The starting design was a 68-residue minibinder set against a bacterial SMI1/KNR4 family protein.

Target: MDILTRYLEAYESVIRGPVDAEVADAILTRHGVSNGSYRSWLLASGGGPIGPDWYDGVEELQQSQEKFKEEKWNVAGFVIGWDGAGNPIVLSNGGKILIEDHNFGGIHELAESFDELLAANIR

Starting binder: MTDEEVRALIAALDEAGIEKPEPAWKAYREAAGIPEDALSDPEVYELRRSFLVRFYEELAERRRARRR

The two are predicted to dock like this:
Amino acid sequence: MDILTRYLEAYESVIRGPVDAEVADAILTRHGVSNGSYRSWLLASGGGPIGPDWYDGVEELQQSQEKFKEEKWNVAGFVIGWDGAGNPIVLSNGGKILIEDHNFGGIHELAESFDELLAANIR
Amino acid sequence: MTDEEVRALIAALDEAGIEKPEPAWKAYREAAGIPEDALSDPEVYELRRSFLVRFYEELAERRRARRR
Repeated sequence: MDILTRYLEAYESVIRGPVDAEVADAILTRHGVSNGSYRSWLLASGGGPIGPDWYDGVEELQQSQEKFKEEKWNVAGFVIGWDGAGNPIVLSNGGKILIEDHNFGGIHELAESFDELLAANIR
Repeated sequence: MTDEEVRALIAALDEAGIEKPEPAWKAYREAAGIPEDALSDPEVYELRRSFLVRFYEELAERRRARRR
């Protein structure tokens, strides 16, 4: 069973629910995002929790990019969520999932890929 | 907090319709006596992470049970 299907079986009752591909792709194309694993999750979930963090749905993504730019973080990429301490969680161009920590500094890898992010947070 | 206290808190949060991490963590902090500016402490940061993992697992289970 693939990772996305396992995630949905575990968390379908708490995610926002599926969204139209046209709506999601308008945002993803605007920001140059072509990551297939992330796109599949966004379409199926509409946003929701992965591990301890809430990841943006289509209603939140544009605002998160604006906030990310305004706050002038060092990490580069597309913001997909926030860790609740105000740290951005970012999908990098290379496909790694990164976080920048403003308390201790530095850019850290949460996962090598979006599929790995899901896999690390599913029982 | 004890395991039973945390479970009861999550049940109350679910009944109140809370699903975002900020209000859930606020409720935990207040119950545990943790100041709001404590997330710069690595132990508190990890506690928040541990609580929220559990929160979403239990929230999902509770909602599945209601759909049956």

Most contacts came from the binder's third helix. Its first half lay against the target's F104, D83 to A85 and P52, while its later turns reached W54 and the stretch from A10 to V14. Binder residues E19, K20 and P21 also gathered around the target's W54, with salt bridges from E19 to target R16 and from K20 to target E60. All structures and effects described here are a model's predictions and have not been verified by experiment.

## Position 48

The first variant replaced R with Y at position 48, and the modelled interaction became much weaker. In the third helix, the tyrosine rested against target G84 as the arginine had, but farther away the binder's E19 lost its salt bridge to target R16 and K20 left target W54. A flexible, positive side chain may suit this spot, near the target's acidic D83, better than a rigid ring.

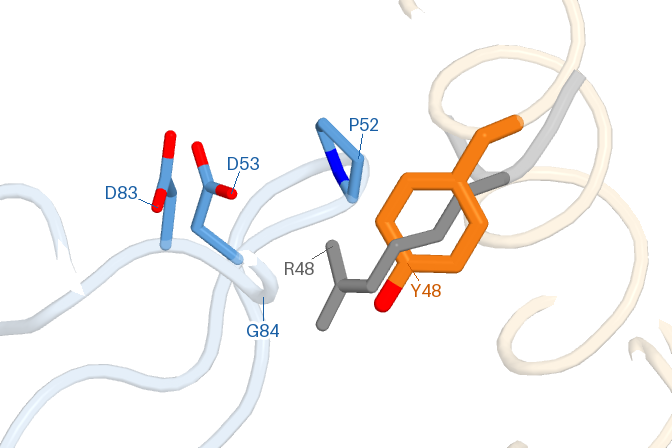
R to Y at position 48 near target D83 and G84, with the old side chain gray, the new one orange and target residues blue. Each close-up shows one of several predicted models, with close polar atoms joined by dashes; some don't hold up in repeat predictions, and the text doesn't count them.

## Positions 48 and 56

Combining R to N at position 48 with Y to E at position 56 greatly weakened the modelled interaction. The variant could not be placed reliably on the target. In the parent, R48 had met target G84 and Y56 had covered target P49 and W54. Putting a charge against those rings was plausibly costly, but either replacement could have been responsible.

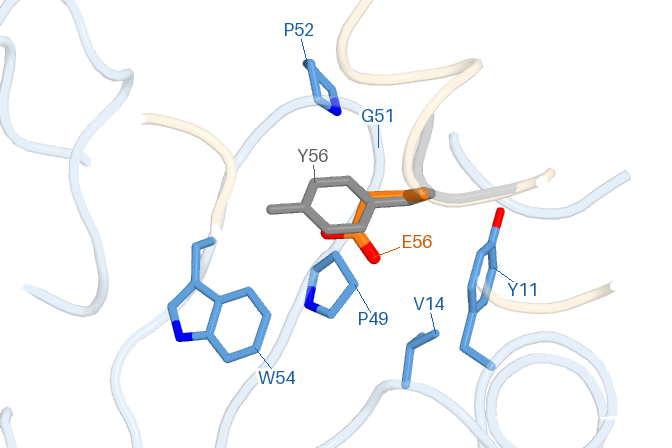
Y to E at position 56, laid onto the parent's pose, with target P49, P52 and W54.

## Positions 45 and 46

With Y to G at position 45 and E to V at position 46, the modelled interaction grew stronger. Y45, in the third helix, had hydrogen-bonded to target D83 and leaned on A85. Glycine did neither, and position 46 had no lasting contact before or after. Elsewhere, binder P21 gained contacts with target D83 and G84, and E22 bonded to the backbone of target G86, while L39 left target A85 and R63 lost its bond to target S13.

Removing the ring may have let the second helix settle closer, though the two replacements were not tested separately. This variant became the parent.

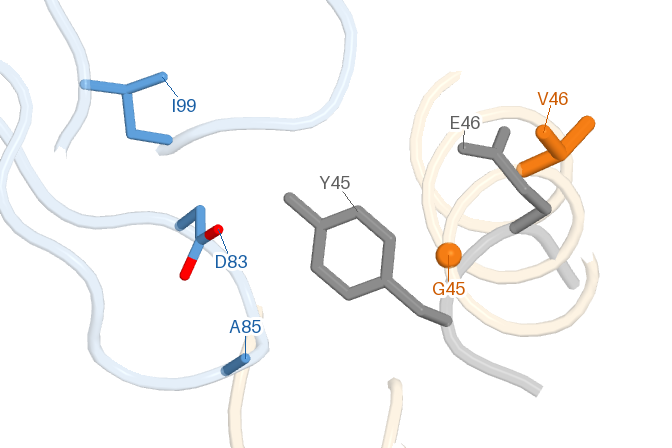
Y to G at position 45 and E to V at position 46, with target D83 and A85.

## Position 52

L to F at position 52 left the modelled interaction far weaker. The ring kept leucine's contact with target P52 and also reached G84, and binder S40 picked up target N103. However, binder P21 lost its contacts with target W54, D83 and G84, suggesting that the extra bulk propped the second helix away.

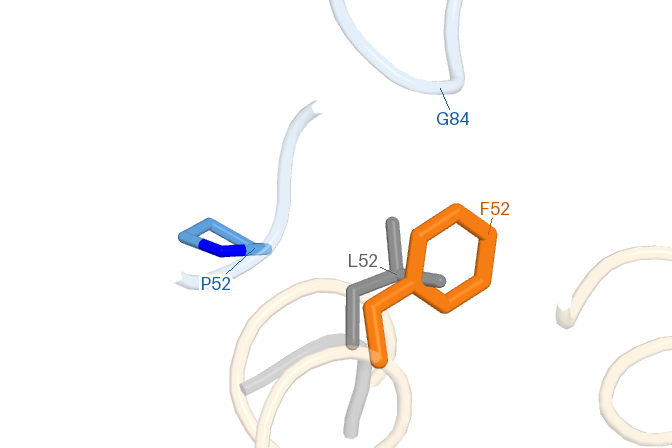
L to F at position 52, with target P52 and G84.

## Position 22

The modelled interaction was essentially unchanged by E to D at position 22. In the second helix, the glutamate had lain against target G84 and G86 and bonded to the latter's backbone. The shorter aspartate only grazed G84, so that bond apparently contributed little. The parent was kept.

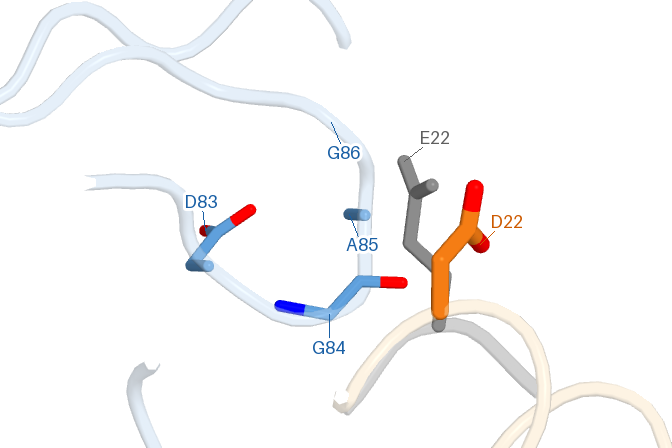
E to D at position 22, with target G84 and G86.

## Positions 40 and 42

S to G at position 40, together with P to E at position 42, made little difference to the modelled interaction. Loop residue 40 brushed target N103 and F104 either way. Early in the third helix, glutamate took over proline's contact with F104, probably through its methylene groups. Neither replacement was carried forward.

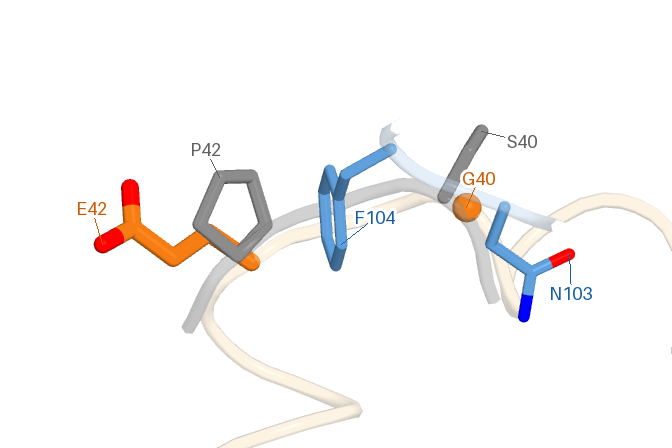
S to G at position 40 and P to E at position 42, with target N103 and F104.

## Positions 20 and 64

After K to R at position 20 and R to F at position 64, the modelled interaction stayed about level. The loop arginine did what lysine had done, lying on target W54 and pairing with E60 despite the nearby positive R16. Late in the third helix, F64 gave up the hydrogen bond to the target's A10 backbone and only skimmed S13. Binder E22 also lost its hold on target G86. The parent remained in place.

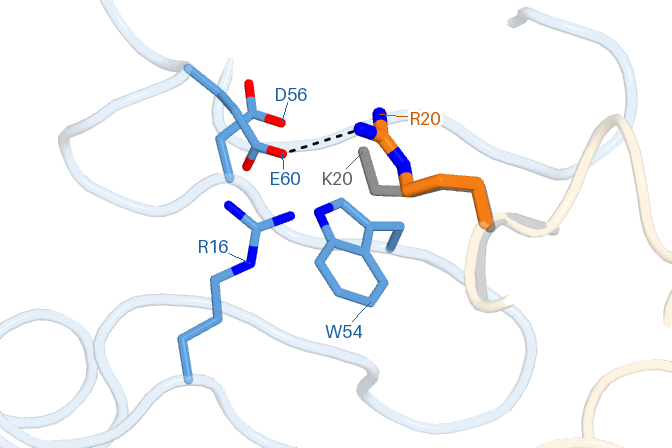
K to R at position 20, with target R16, W54 and E60.

## Position 57

Replacing E with V at position 57 strengthened the modelled interaction. This third-helix glutamate had only brushed target Y11, and valine made no persistent contact. Binder R63 regained its bond to the target's S13 backbone, while E22 left target G86 and V53 left target G51. Shedding a negative charge may have helped against this acidic target, but the contacts give no clear explanation. The variant became the new parent.

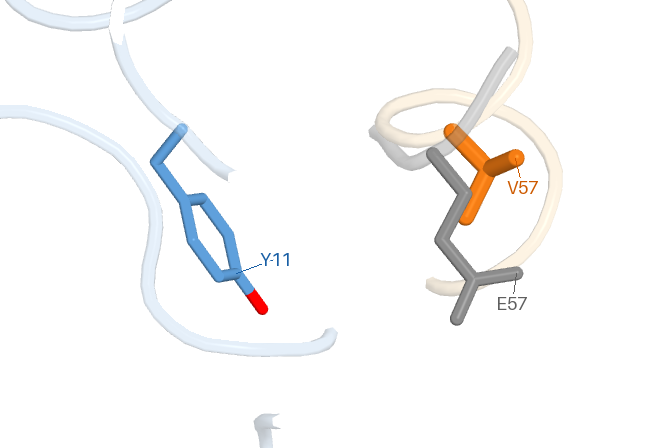
E to V at position 57, with target Y11.

## Position 25

W to S at position 25 sharply weakened the modelled interaction. No dependable binding arrangement emerged, although the tryptophan had made only glancing contact with target G84. Its large ring, in the second helix, may have supported the binder's own fold.

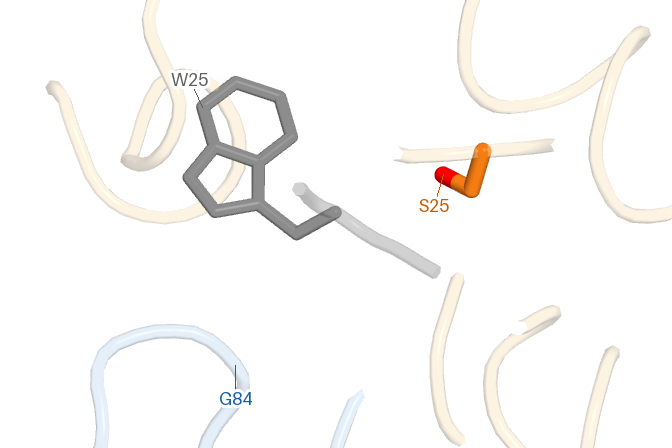
W to S at position 25, laid onto the parent's pose, with target G84.

## Position 39

A much weaker modelled interaction followed L to E at position 39. The loop leucine had just reached target N103, and glutamate lightly touched both N103 and A85. Far away, binder R64 lost its bond to target A10. These small shifts hardly explain the drop, though leucine may have braced the loop in a way that a charged residue could not.

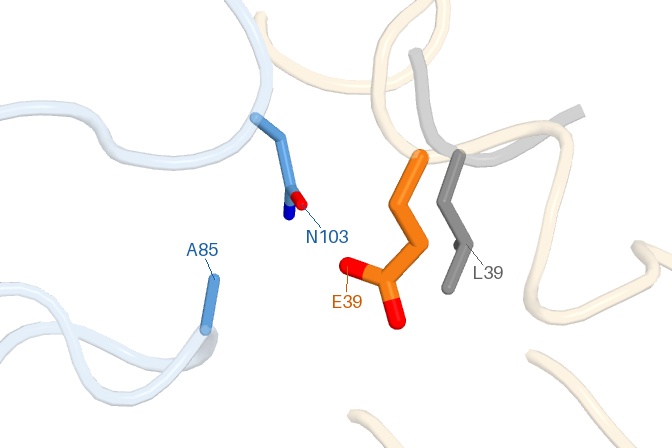
L to E at position 39, with target A85 and N103.

## Positions 52 and 60

Pairing L to I at position 52 with A to I at position 60 made the modelled interaction weaker. I52 still met target P52, while I60 contacted target V14 but lacked alanine's backbone hydrogen bond to S13. Binder R64 gained a bond to the target's E9 backbone, and P21 left target D83. Either beta-branched side chain could have shifted the third helix slightly.

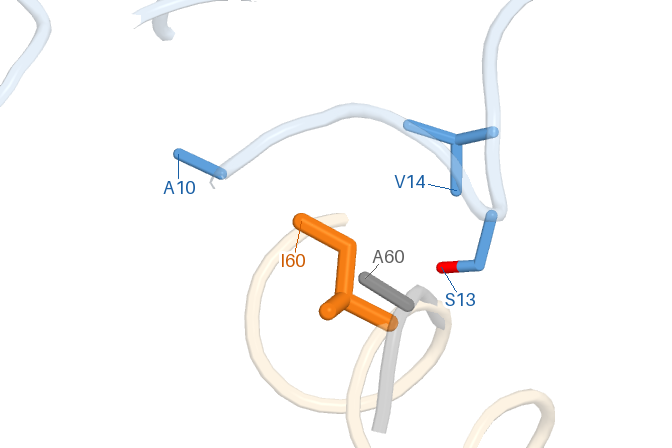
A to I at position 60, with target S13 and V14.

## Positions 39 and 56

The modelled interaction was far weaker with L to F at position 39 and Y to F at position 56. The variant's position on the target became uncertain. In the parent, L39 had grazed target N103 and Y56 had lain across target P49 and P52. Added bulk in the loop or loss of the tyrosine hydroxyl might have mattered, and this pair could not distinguish them.

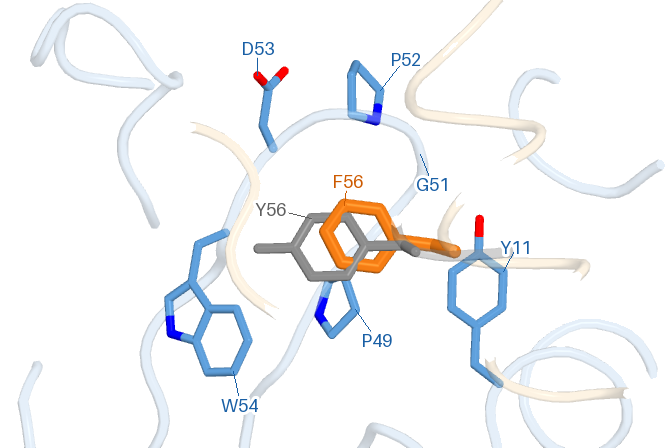
Y to F at position 56, laid out with target P49, P52 and W54.

## Position 53

V to I at position 53 weakened the modelled interaction considerably. Both residues sat against target P52 from the middle of the third helix, so the contacts do not account for the loss. There may simply have been no room for another carbon.

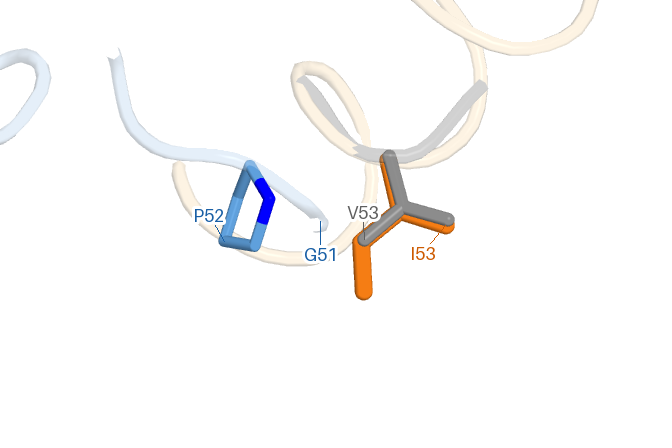
V to I at position 53, with target G51 and P52.

## Position 22 again

Changing E to Y at position 22 left the modelled interaction about where it was. The tyrosine lay on target A85, whereas glutamate had met G84. Taken with the earlier aspartate, this suggested a tolerant position. The parent was retained.

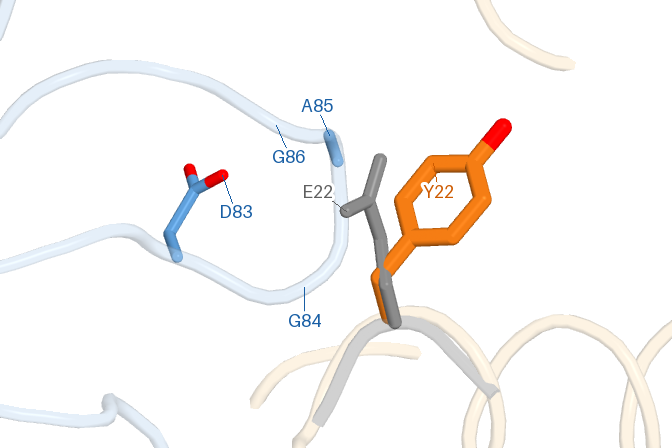
E to Y at position 22, with target G84 and A85.

## Position 64

With R to Y at position 64, the modelled interaction fell off steeply. The arginine had bonded to the target's A10 backbone, and the variant had no reliable placement. Losing that bond seems an incomplete explanation, since phenylalanine had been tolerated here, albeit alongside R20 and in an earlier parent.

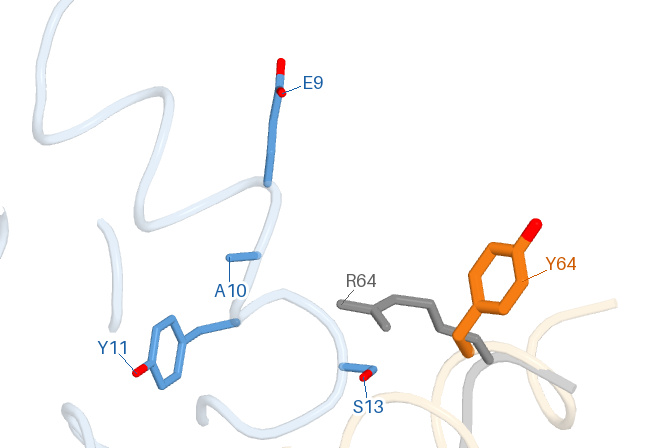
R to Y at position 64, laid onto the parent's pose, with target A10 and S13.

## Positions 25 and 67

W to Y at position 25 plus R to Y at position 67 gave a much weaker modelled interaction. Y25 skimmed target G84 as tryptophan had. At the binder's tail, Y67 lost arginine's faint contact with target S13, and R64 no longer bonded to target A10. The result was consistent with a structural role for W25, but position 67 could also have contributed.

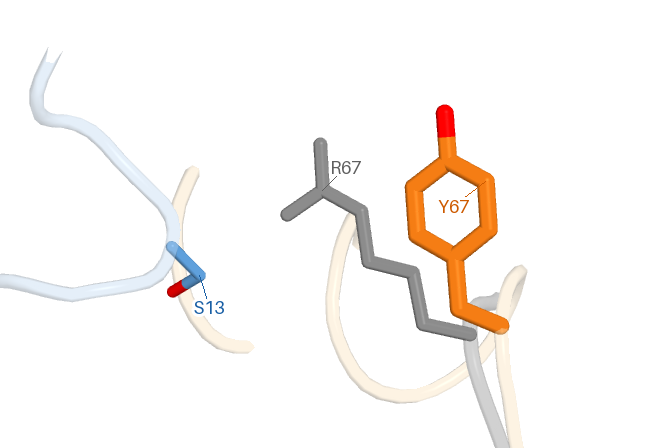
R to Y at position 67, with target S13.

## What the target wants

The best design carried Y to G at position 45, E to V at position 46 and E to V at position 57. Its modelled interaction was much stronger than the starting design's, and its interface was confidently predicted.

Final binder: MTDEEVRALIAALDEAGIEKPEPAWKAYREAAGIPEDALSDPEVGVLRRSFLVRFYVELAERRRARRR

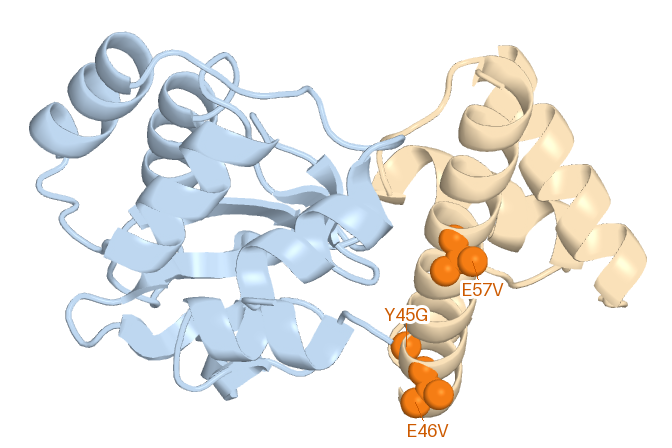
The final complex, with the target pale blue, the binder pale orange and side chains that differ from the start as orange spheres.

The predictions favored a closely fitted nonpolar center, with binder L52, V53 and Y56 around target P52 and Y56 also covering P49. Beside it, the positive R48 and R49 formed salt bridges with target D83 and D53 in the final design. Binder P21 rested on target W54, D83 and G84, while E19 and a positive residue at position 20 paired with target R16 and E60. Toward the helix end, the small A60 and the long R63 and R64 bonded to the target backbone at S13 and A10.

The models disfavored extra bulk at binder positions 52 and 53 and tyrosine at 48 or 64. They also favored keeping W25 and L39, despite their slight contacts. Position 22, and positions 40 and 42 together, tolerated change. Both predicted gains came with the removal of a glutamate that made little or no contact, once alongside the loss of a bulky tyrosine, and none of the incoming residues held a steady contact with the target.